Refining a minibinder against a GIY-YIG domain protein

The site on this GIY-YIG domain-containing protein from Eubacteriales poses a problem of mixed chemistry. Isoleucines, phenylalanines and a methionine lie among acidic side chains and lysines, so a binder must cover greasy surface while leaving nearby charges paired or in water.

Target sequence: MCYTYIIRCKNNTLYTGYTTDIIRRMEEHKKGINSKYTRAKGFDKLEVFFESDSKSQAMKLEYYIKKLSKSKKIWIINNPEFFIDEVKDKFQISIGKINKS

Starting binder, 89 residues: MPPVMTPEEEEEARRLVREMSLRELRQIAELYEMGGPVPFASSLYRRVYYRLHRENGQGPAGRRAVRRFQRRMLELVEEEIRRKEREQQ

A model of the two together, with the target as the first chain:
């Protein structure tokens, strides 16, 4: 599984990323490892993450979300299932999962 | 406060949590602590999510209801972690 995520930094900014291992990536952000952005800005929390079957889908979704306004990203954070339905013609994604392999 | 899950949904949630390995349960708890309202992914989650919004709207009240649901799921996960840890002693 591949993941696209939004995190909040301590300076209240949002960062969008992609990973194949959501647990490792969140630990890296928390420790300020392998990310100059979160090392500089501080990791606050994971706001949302989406899963897809394809690296290509996850990377395209990351690019798509990065270009959105901050207010739209906040809307996504607050309405993740509605966002999935909104983009279903472009992306085949679901809410991030741990308990299904 | 009124419960966010029906008794049937609670029973389904407990079965899902019981079937997970200790490792998977710890990963969910860790993600939740790092990110707060991380969805507990299942068909149950999707059904409860849409029902809570249908009942409470898509604004702040609906979001609060979903957050209460996620917190309840975390409680079940943490209970099961403790139960499985006792079994390993």
């Amino acid at each position: 599984m591949c993941y696209t995520y939004i995190i909040r930094c301590k300076n209240n900014t949002l960062y969008t990323g992609y990973t194949t291992d959501i647990i490792r990536r969140m630990e890296e952000h928390k420790k300020g490892i392998n990310s100059k952005y979160t090392r500089a800005k501080g990791f606050d929390k994971l706001e949302v993450f989406f899963e897809s079957d394809s690296k290509s889908q996850a990377m395209k979704l990351e690019y798509y979300i990065k270009k959105l306004s901050k207010s739209k990203k906040i809307w996504i954070i607050n309405n993740p299932e509605f966002f999935i339905d909104e983009v279903k013609d472009k992306f085949q994604i679901s809410i991030g999962k741990i308990n299904k392999s | 406060m009124p419960p966010v899950m029906t008794p049937e949904e609670e029973e389904e949630a407990r079965r899902l949590v019981r079937e997970m390995s200790l490792r998977e349960l710890r990963q969910i708890a860790e993600l939740y602590e790092m990110g707060g309202p991380v969805p507990f992914a299942s068909s149950l989650y999707r059904r409860v999510y849409y029902r809570l919004h249908r009942e409470n709207g898509q604004g702040p009240a609906g979001r609060r209801a979903v957050r209460r649901f996620q917190r309840r799921m975390l409680e079940l996960v943490e209970e099961e972690i403790r139960r499985k840890e006792r079994e390993q002693q």

The binder's second helix covers a hydrophobic patch that includes target Ile22, Ile23, Phe49 and Ile98, while its third helix meets target Pro80, Glu81, Phe82 and Asp85. All structures and outcomes here come from computation, not experiment. Each candidate is built from and compared with the working design, the best one so far.

1. Met20→Gln + Gly35→Tyr. Binder Met20 rests against target Asn99, and Gly35, in another loop, grazes target Lys45 and Leu46. The modelled interface is plausibly less stable, and the pair is dropped. No reliable pose emerges, so new contacts are unknown, but the glycine's loop may not accommodate a ring.

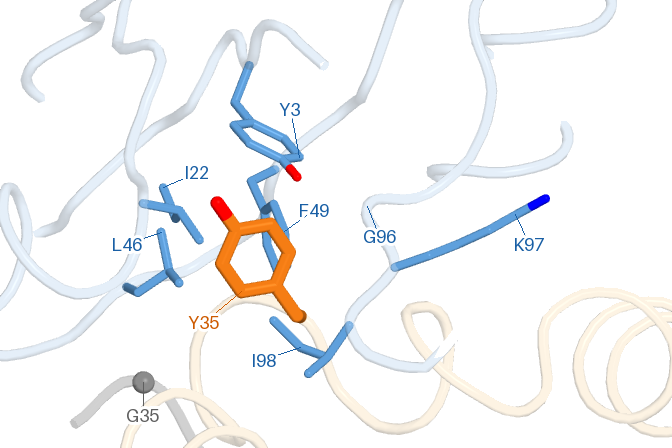
Gly35→Tyr on the earlier pose near target Leu46, Phe49 and Ile98, with the old side chain gray, the new one orange and target residues blue. Here and below, any dashes link polar atoms that lie close in one sampled model; only those that persist from model to model count as bonds in the text.

2. Met34→Tyr + Gln58→Tyr. Binder Met34, in helix 2, lies against target Met26, Lys30 and Phe43 and shares a backbone hydrogen bond with target Leu46. Binder loop residue Gln58 touches target Phe82. Once both tyrosines are introduced, predicted binding weakens, and neither is kept. Placement is uncertain; a rigid ring may fit poorly where methionine can bend.

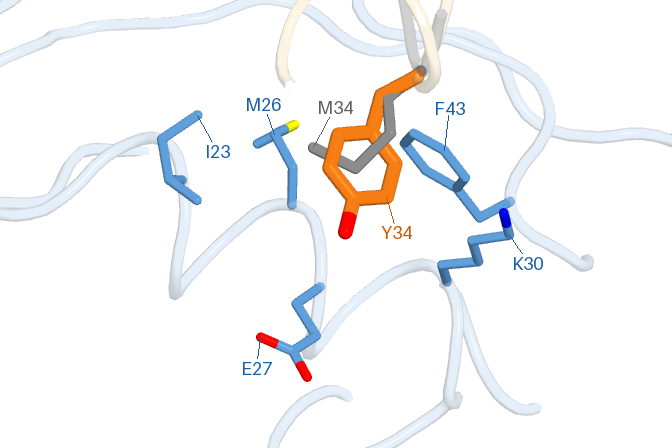
Met34→Tyr beside target Met26, Lys30 and Phe43.

3. Gly35→Phe + Phe40→Leu + Tyr49→Leu. Binder Gly35 brushes target Lys45 and Leu46, loop residue Phe40 just reaches target Asn99, and Tyr49 in helix 3 covers target Pro80, Glu81 and Phe82. Per the model, the set probably impairs recognition, and it is discarded. With no dependable pose, added loop bulk and lost aromatic surface are both possible causes.

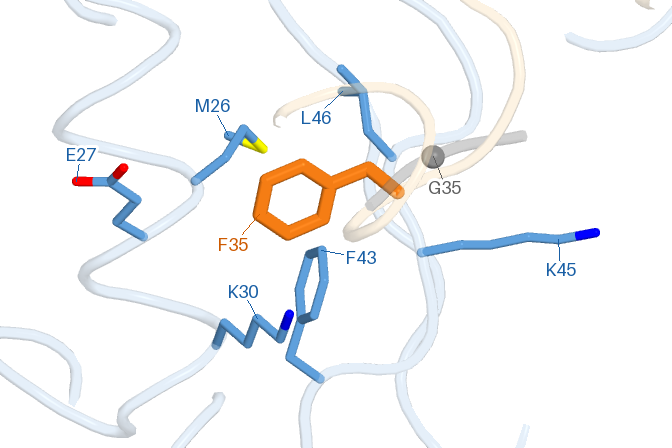
Gly35→Phe overlaid on the earlier pose near target Phe43, Lys45 and Leu46.

4. Gln58→Arg + Phe69→Gln + Leu74→Ala. Binder Gln58 touches target Phe82, while Phe69 and Leu74 in helix 4 make no lasting contact. The prediction: a far better binder, which becomes the working design. Arg58 still meets target Phe82, and binder Glu24 gains contact with target Lys100 and a hydrogen bond to the backbone of target Ser101. Arginine's flat, cationic tip may suit the aromatic ring, though the helix 4 substitutions could also contribute by adjusting the fold.

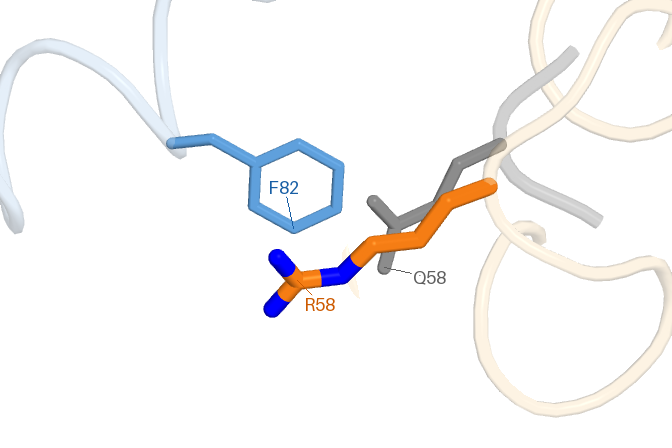
Gln58→Arg next to target Phe82.

5. Met34→Arg + Gly35→Tyr. Binder Met34 nestles against target Met26 and Phe43, with Gly35 skimming target Lys45 and Leu46. The computed interface is plausibly far less stable, so the working design stands. No pose is convincing, but a charge on greasy surface and a crowded loop could both disturb the backbone pairing with target Leu46.

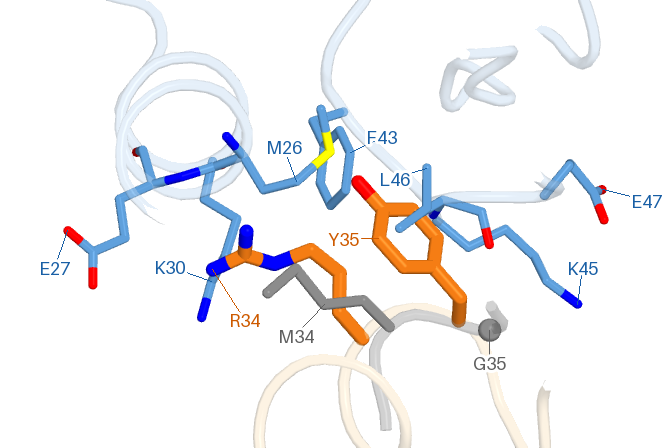
Met34→Arg + Gly35→Tyr on the earlier pose, with target Met26, Phe43 and Leu46.

6. Ile28→Val + Tyr49→Lys + His53→Gln. Ile28 in binder helix 2 touches target Ile98, while binder Tyr49 and His53 both meet target Phe82. With these substitutions, expected binding becomes much weaker, and they are rejected. The binder cannot be placed reliably, perhaps because removing the rings leaves target Phe82 poorly covered.

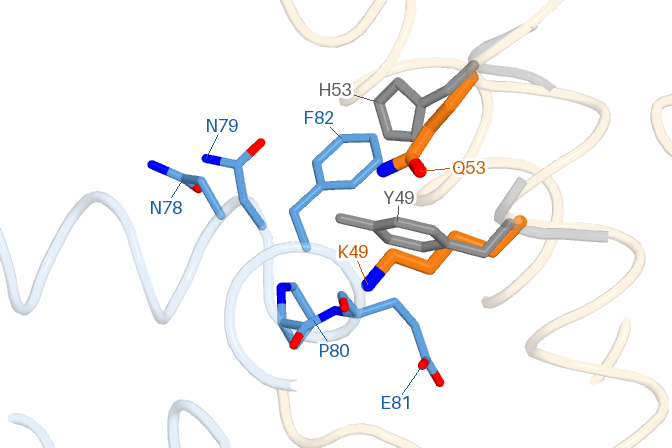
Tyr49→Lys + His53→Gln on the earlier pose, facing target Pro80, Glu81 and Phe82.

7. Ile28→Met + Pro39→Lys + Arg58→Met. These binder residues contact target Ile98, Lys97 and Phe82, respectively. Per the model, the combination probably impairs recognition severely, and it is set aside. Its geometry is unresolved. One possibility is that lysine loosens a loop stiffened by proline while bringing like charge toward target Lys97.

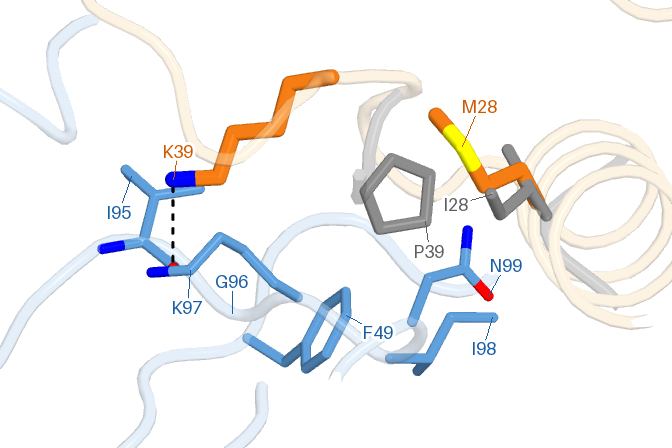
Pro39→Lys + Ile28→Met near target Ile95, Lys97 and Ile98.

8. Met5→Leu + Glu9→Asp + Arg23→Lys. These residues sit in the binder's opening loop, helix 1 and helix 2, and none consistently touches the target. The computed result: a better binder, and the new working design. The replacements also stay clear of the target, although binder Glu24 now reaches target Ile98. Direct contacts do not explain the gain, which may reflect a small structural shift.

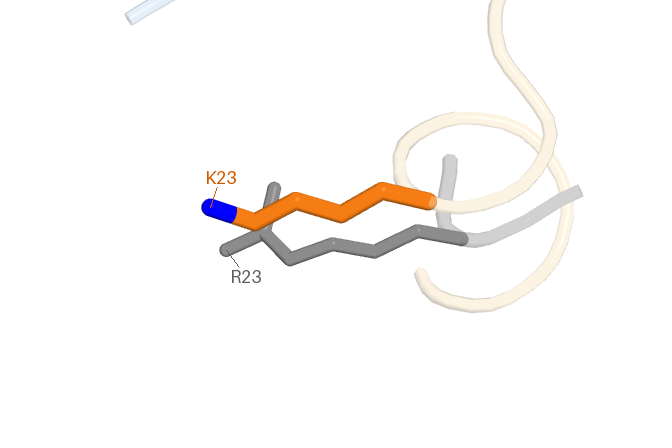
Arg23→Lys, with no target residue near enough to draw.

9. Gly35→Phe + Tyr50→Asn. Binder Gly35 lightly touches target Lys45 and Leu46. Tyr50, in binder helix 3, leans on target Glu81 and Phe82 and hydrogen-bonds to the target's Asp85 and Glu81 backbone. The predicted interface is plausibly much less stable, and the pair is dropped. No trustworthy pose results. Asparagine is probably too short to replace tyrosine, and loop bulk is again suspect.

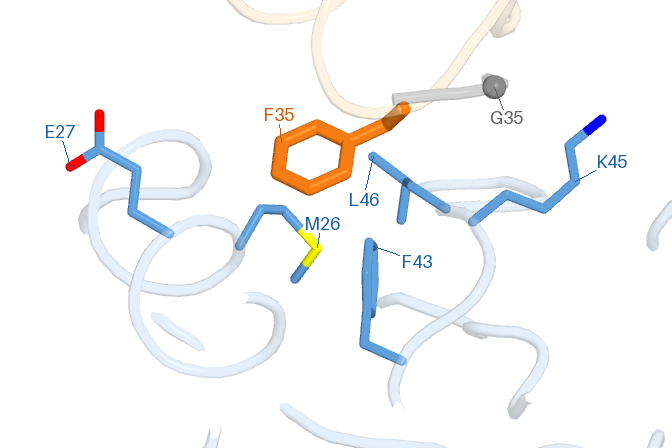
Gly35→Phe beside target Phe43, Lys45 and Leu46.

10. Glu24→Ser + Arg46→His. Binder Glu24, in helix 2, lies against target Ile98 and Lys100, and Arg46, in helix 3, forms salt bridges with target Glu81 and Asp85. Once the pair is introduced, modelled binding weakens, so the working design stays. Ser24 hydrogen-bonds to the target backbone at Asn99 and Ser101. His46 touches and hydrogen-bonds to target Glu81, but the salt bridges vanish, as does binder Tyr50's bond to target Asp85. The new hydrogen bonds apparently do not repay the lost charge pairing.

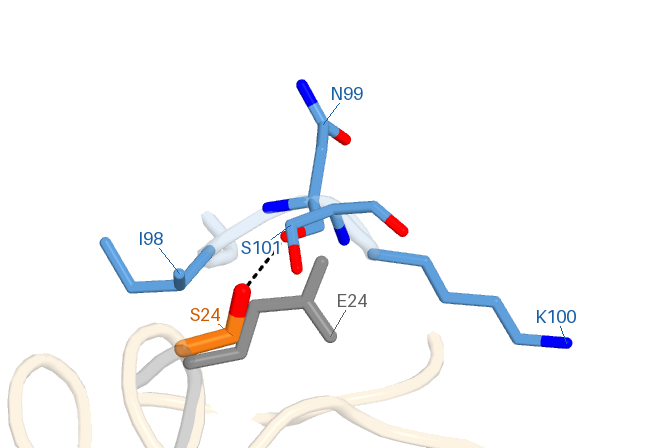
Glu24→Ser with target Ile98, Asn99, Lys100 and Ser101.

11. Arg46→Lys + Tyr49→Gln. Binder Arg46 pairs with target Glu81 and Asp85, while Tyr49 spans target Asn79 through Phe82. Per the model, recognition probably suffers greatly, and neither substitution is kept. No clear pose is found. Retaining positive charge is not enough here, perhaps because arginine's forked tip or tyrosine's ring is needed.

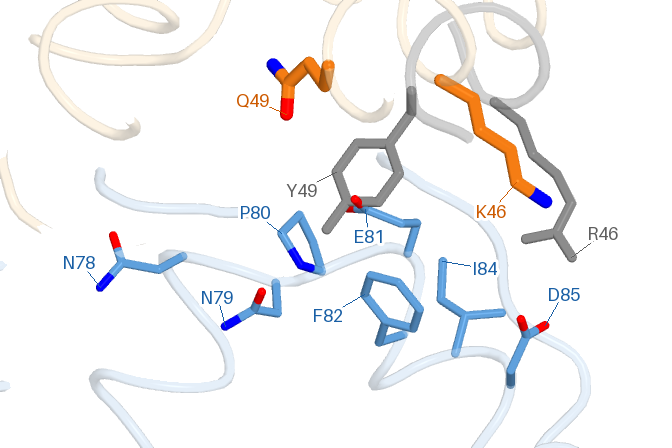
Tyr49→Gln + Arg46→Lys near target Glu81, Phe82 and Asp85.

12. Glu30→Tyr + Met34→Arg + Tyr49→Leu. Binder Glu30, in helix 2, sits near the like charge of target Glu27. Binder Met34 touches target Met26, Glu27 and Phe43, and Tyr49 covers target Asn79 through Phe82. The prediction: a far worse binder, which is discarded. Its placement is uncertain, but any relief from repulsion seems outweighed by poorer hydrophobic fit.

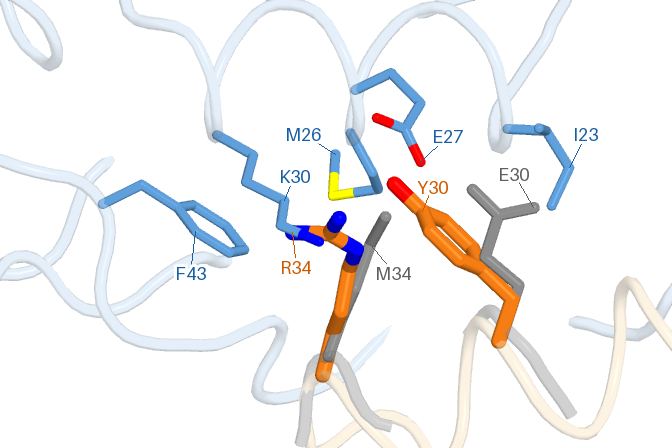
Met34→Arg + Glu30→Tyr on the earlier pose, near target Met26, Glu27 and Phe43.

13. Tyr49→Ile + Tyr50→Phe + Arg63→Val. Both binder tyrosines meet target Glu81 and Phe82, Tyr50 also bonds to target Asp85, and Arg63 in helix 4 touches target Asn78. The modelled interface is plausibly far less stable, and the set is rejected. Without a credible pose, the loss of a ring, a hydrogen-bonding hydroxyl and a long side chain all remain possible causes.

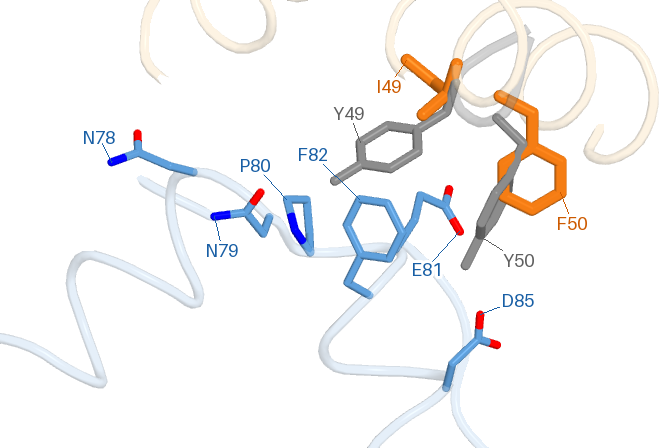
Tyr49→Ile + Tyr50→Phe facing target Glu81, Phe82 and Asp85.

14. Glu30→Arg + Gly35→Asp + Tyr49→Asn. Binder Glu30 neighbors target Glu27, Gly35 grazes target Lys45 and Leu46, and Tyr49 lies across target Asn79 through Phe82. With these changes, predicted binding becomes much weaker, and none carries forward. No settled pose shows whether the new charges find partners. Losing the glycine or the ring may cost more than any pairing returns.

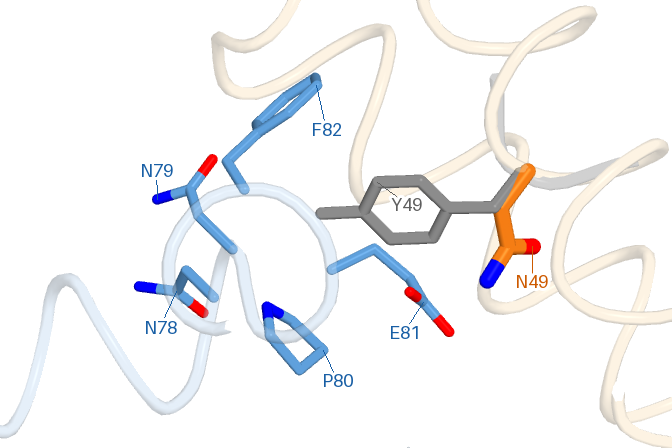
Tyr49→Asn overlaid on the earlier pose beside target Asn78 through Phe82.

15. Ala41→Gly + Tyr49→Arg. Binder loop residue Ala41 makes glancing contact with target Lys97, and Tyr49 rests on target Asn79 through Phe82. Per the model, the pair probably harms recognition badly, and it is dropped. The pose is indeterminate. Although arginine could in principle pair with target Glu81, this spot may prefer a ring, and the added glycine may slacken its loop.

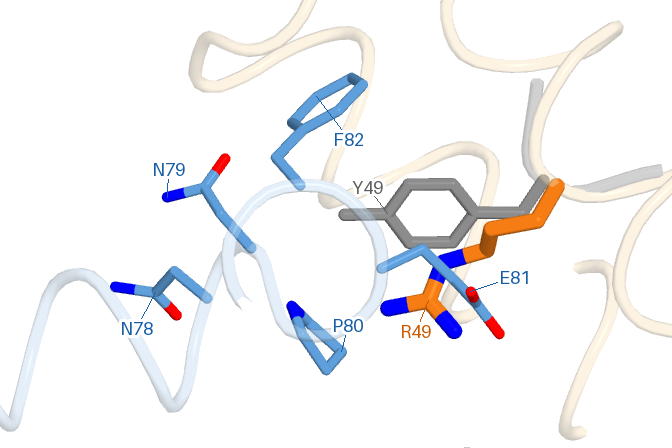
Tyr49→Arg on the earlier pose, with target Pro80, Glu81 and Phe82.

16. Val17→Ala + Tyr49→Phe. Val17, in binder helix 1, has no persistent target contact, and Tyr49 covers target Asn79 through Phe82. The computed result: a better binder, adopted as the working design. Binder Phe49 keeps the same partners, suggesting that the ring matters and the hydroxyl is dispensable. Binder Met20 gains contact with target Ile98, while Tyr50 loses its bond to the target's Glu81 backbone. Either substitution could account for the gain.

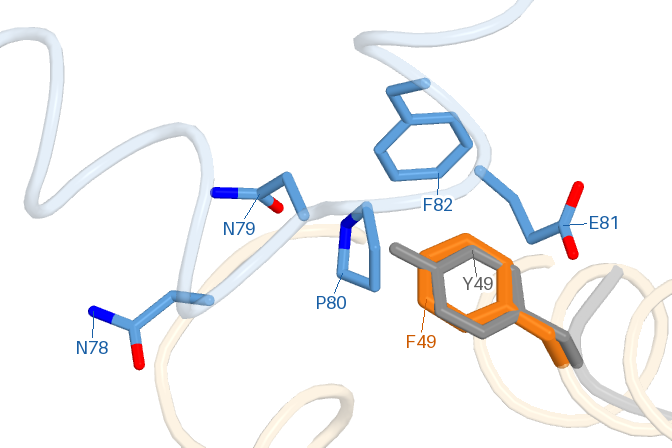
Tyr49→Phe against target Asn79, Pro80, Glu81 and Phe82.

17. Gln27→Arg + Phe49→Val. Gln27, in binder helix 2, touches target Ile23 and Ile98, and binder Phe49 spans target Asn79 through Phe82. The predicted interface is plausibly much less stable, so the working design holds. New contacts cannot be assigned, but valine probably covers too little surface, and arginine may sit poorly among isoleucines.

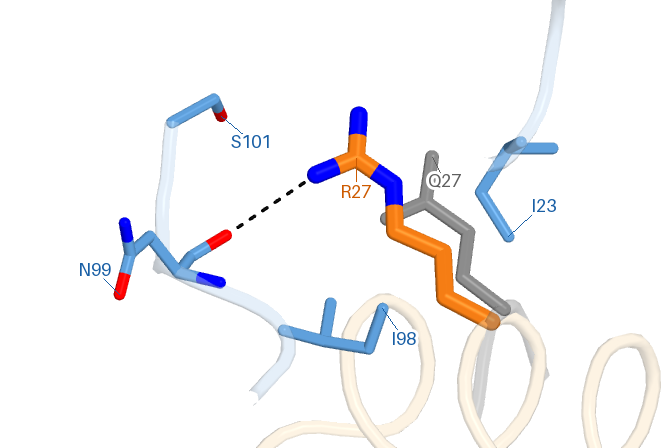
Gln27→Arg near target Ile23 and Ile98.

18. Glu19→Gln + Gly35→Glu + Arg58→Ala. Glu19, in binder helix 1, forms a salt bridge with target Lys100, Gly35 brushes target Lys45 and Leu46, and Arg58 meets target Phe82. Once these substitutions are introduced, expected binding is far weaker, and they are discarded. No reliable pose appears. Removing a charge, crowding the loop and uncovering target Phe82 could each contribute.

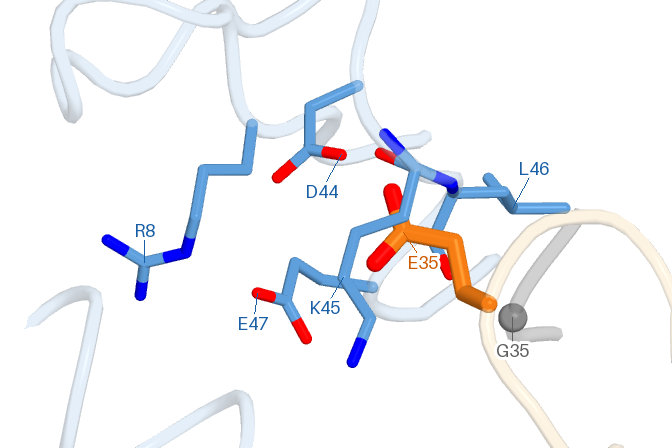
Gly35→Glu on the earlier pose, near target Lys45, Leu46 and Glu47.

19. Pro39→Gln + Arg46→His. Binder Pro39 rests on target Ile95 and Lys97, and Arg46 pairs with target Glu81 and Asp85. Per the model, the pair probably impairs recognition greatly, and it is not kept. Gln39 touches target Ile95 through Lys97 and hydrogen-bonds to the Ile95 backbone, while His46 hydrogen-bonds to target Glu81. The salt bridges and binder Tyr50's bond to target Asp85 disappear again, and binder Met20 loses contact with target Lys100. The resemblance to candidate 10 suggests that short, mostly neutral histidine serves this acidic patch poorly.

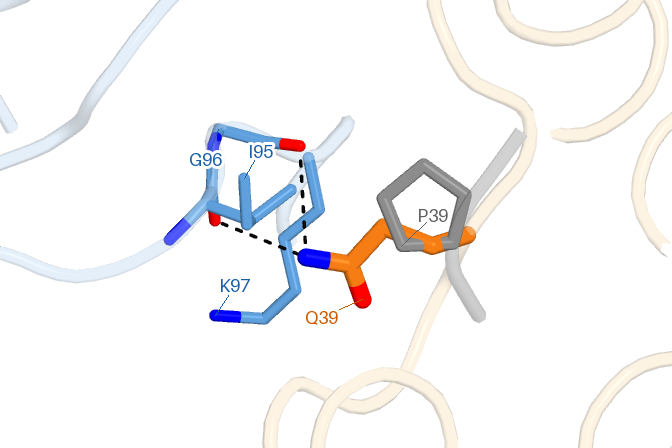
Pro39→Gln beside target Ile95, Gly96 and Lys97.

The best design overall is candidate 16, predicted to bind far better than the start. It carries Met5→Leu + Glu9→Asp + Val17→Ala + Arg23→Lys + Tyr49→Phe + Gln58→Arg + Phe69→Gln + Leu74→Ala, and its interface is modelled with confidence.

Final sequence: MPPVLTPEDEEEARRLAREMSLKELRQIAELYEMGGPVPFASSLYRRVFYRLHRENGRGPAGRRAVRRQQRRMAELVEEEIRRKEREQQ

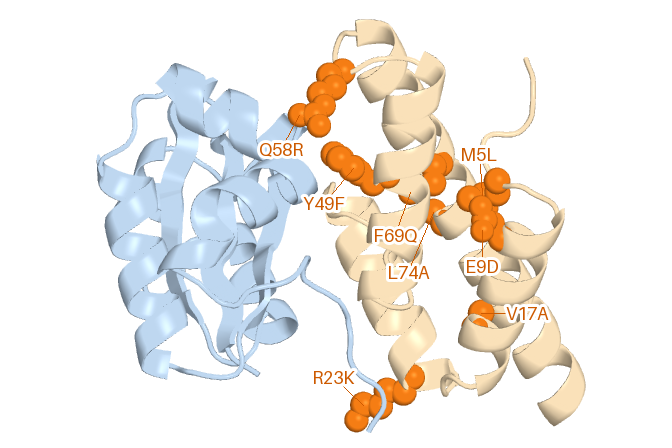
The final complex, with the target pale blue, the binder pale orange and side chains that differ from the start as orange spheres.

Because no substitution is tested alone, what this target wants at each position is an inference. Around target Phe82, the predictions favor broad, flat side chains: binder Phe49, Tyr50, His53 and Arg58. Every candidate without an aromatic ring at binder position 49 fares worse. They also favor complementary charges, with binder Arg46 facing target Glu81 and Asp85, and binder Glu19 facing target Lys100.

Along helix 2, the favored design keeps hydrophobic Ile28 and Leu31 against target Ile98 and flexible Met34 against target Met26 and Phe43, while binder Glu24 hydrogen-bonds to target Ser101. The predictions argue against replacing binder Gly35 or Pro39, putting arginine or tyrosine at binder position 34, or trading salt bridges for neutral hydrogen bonds. Every predicted gain preserves the character of the central contacts and includes substitutions away from the interface.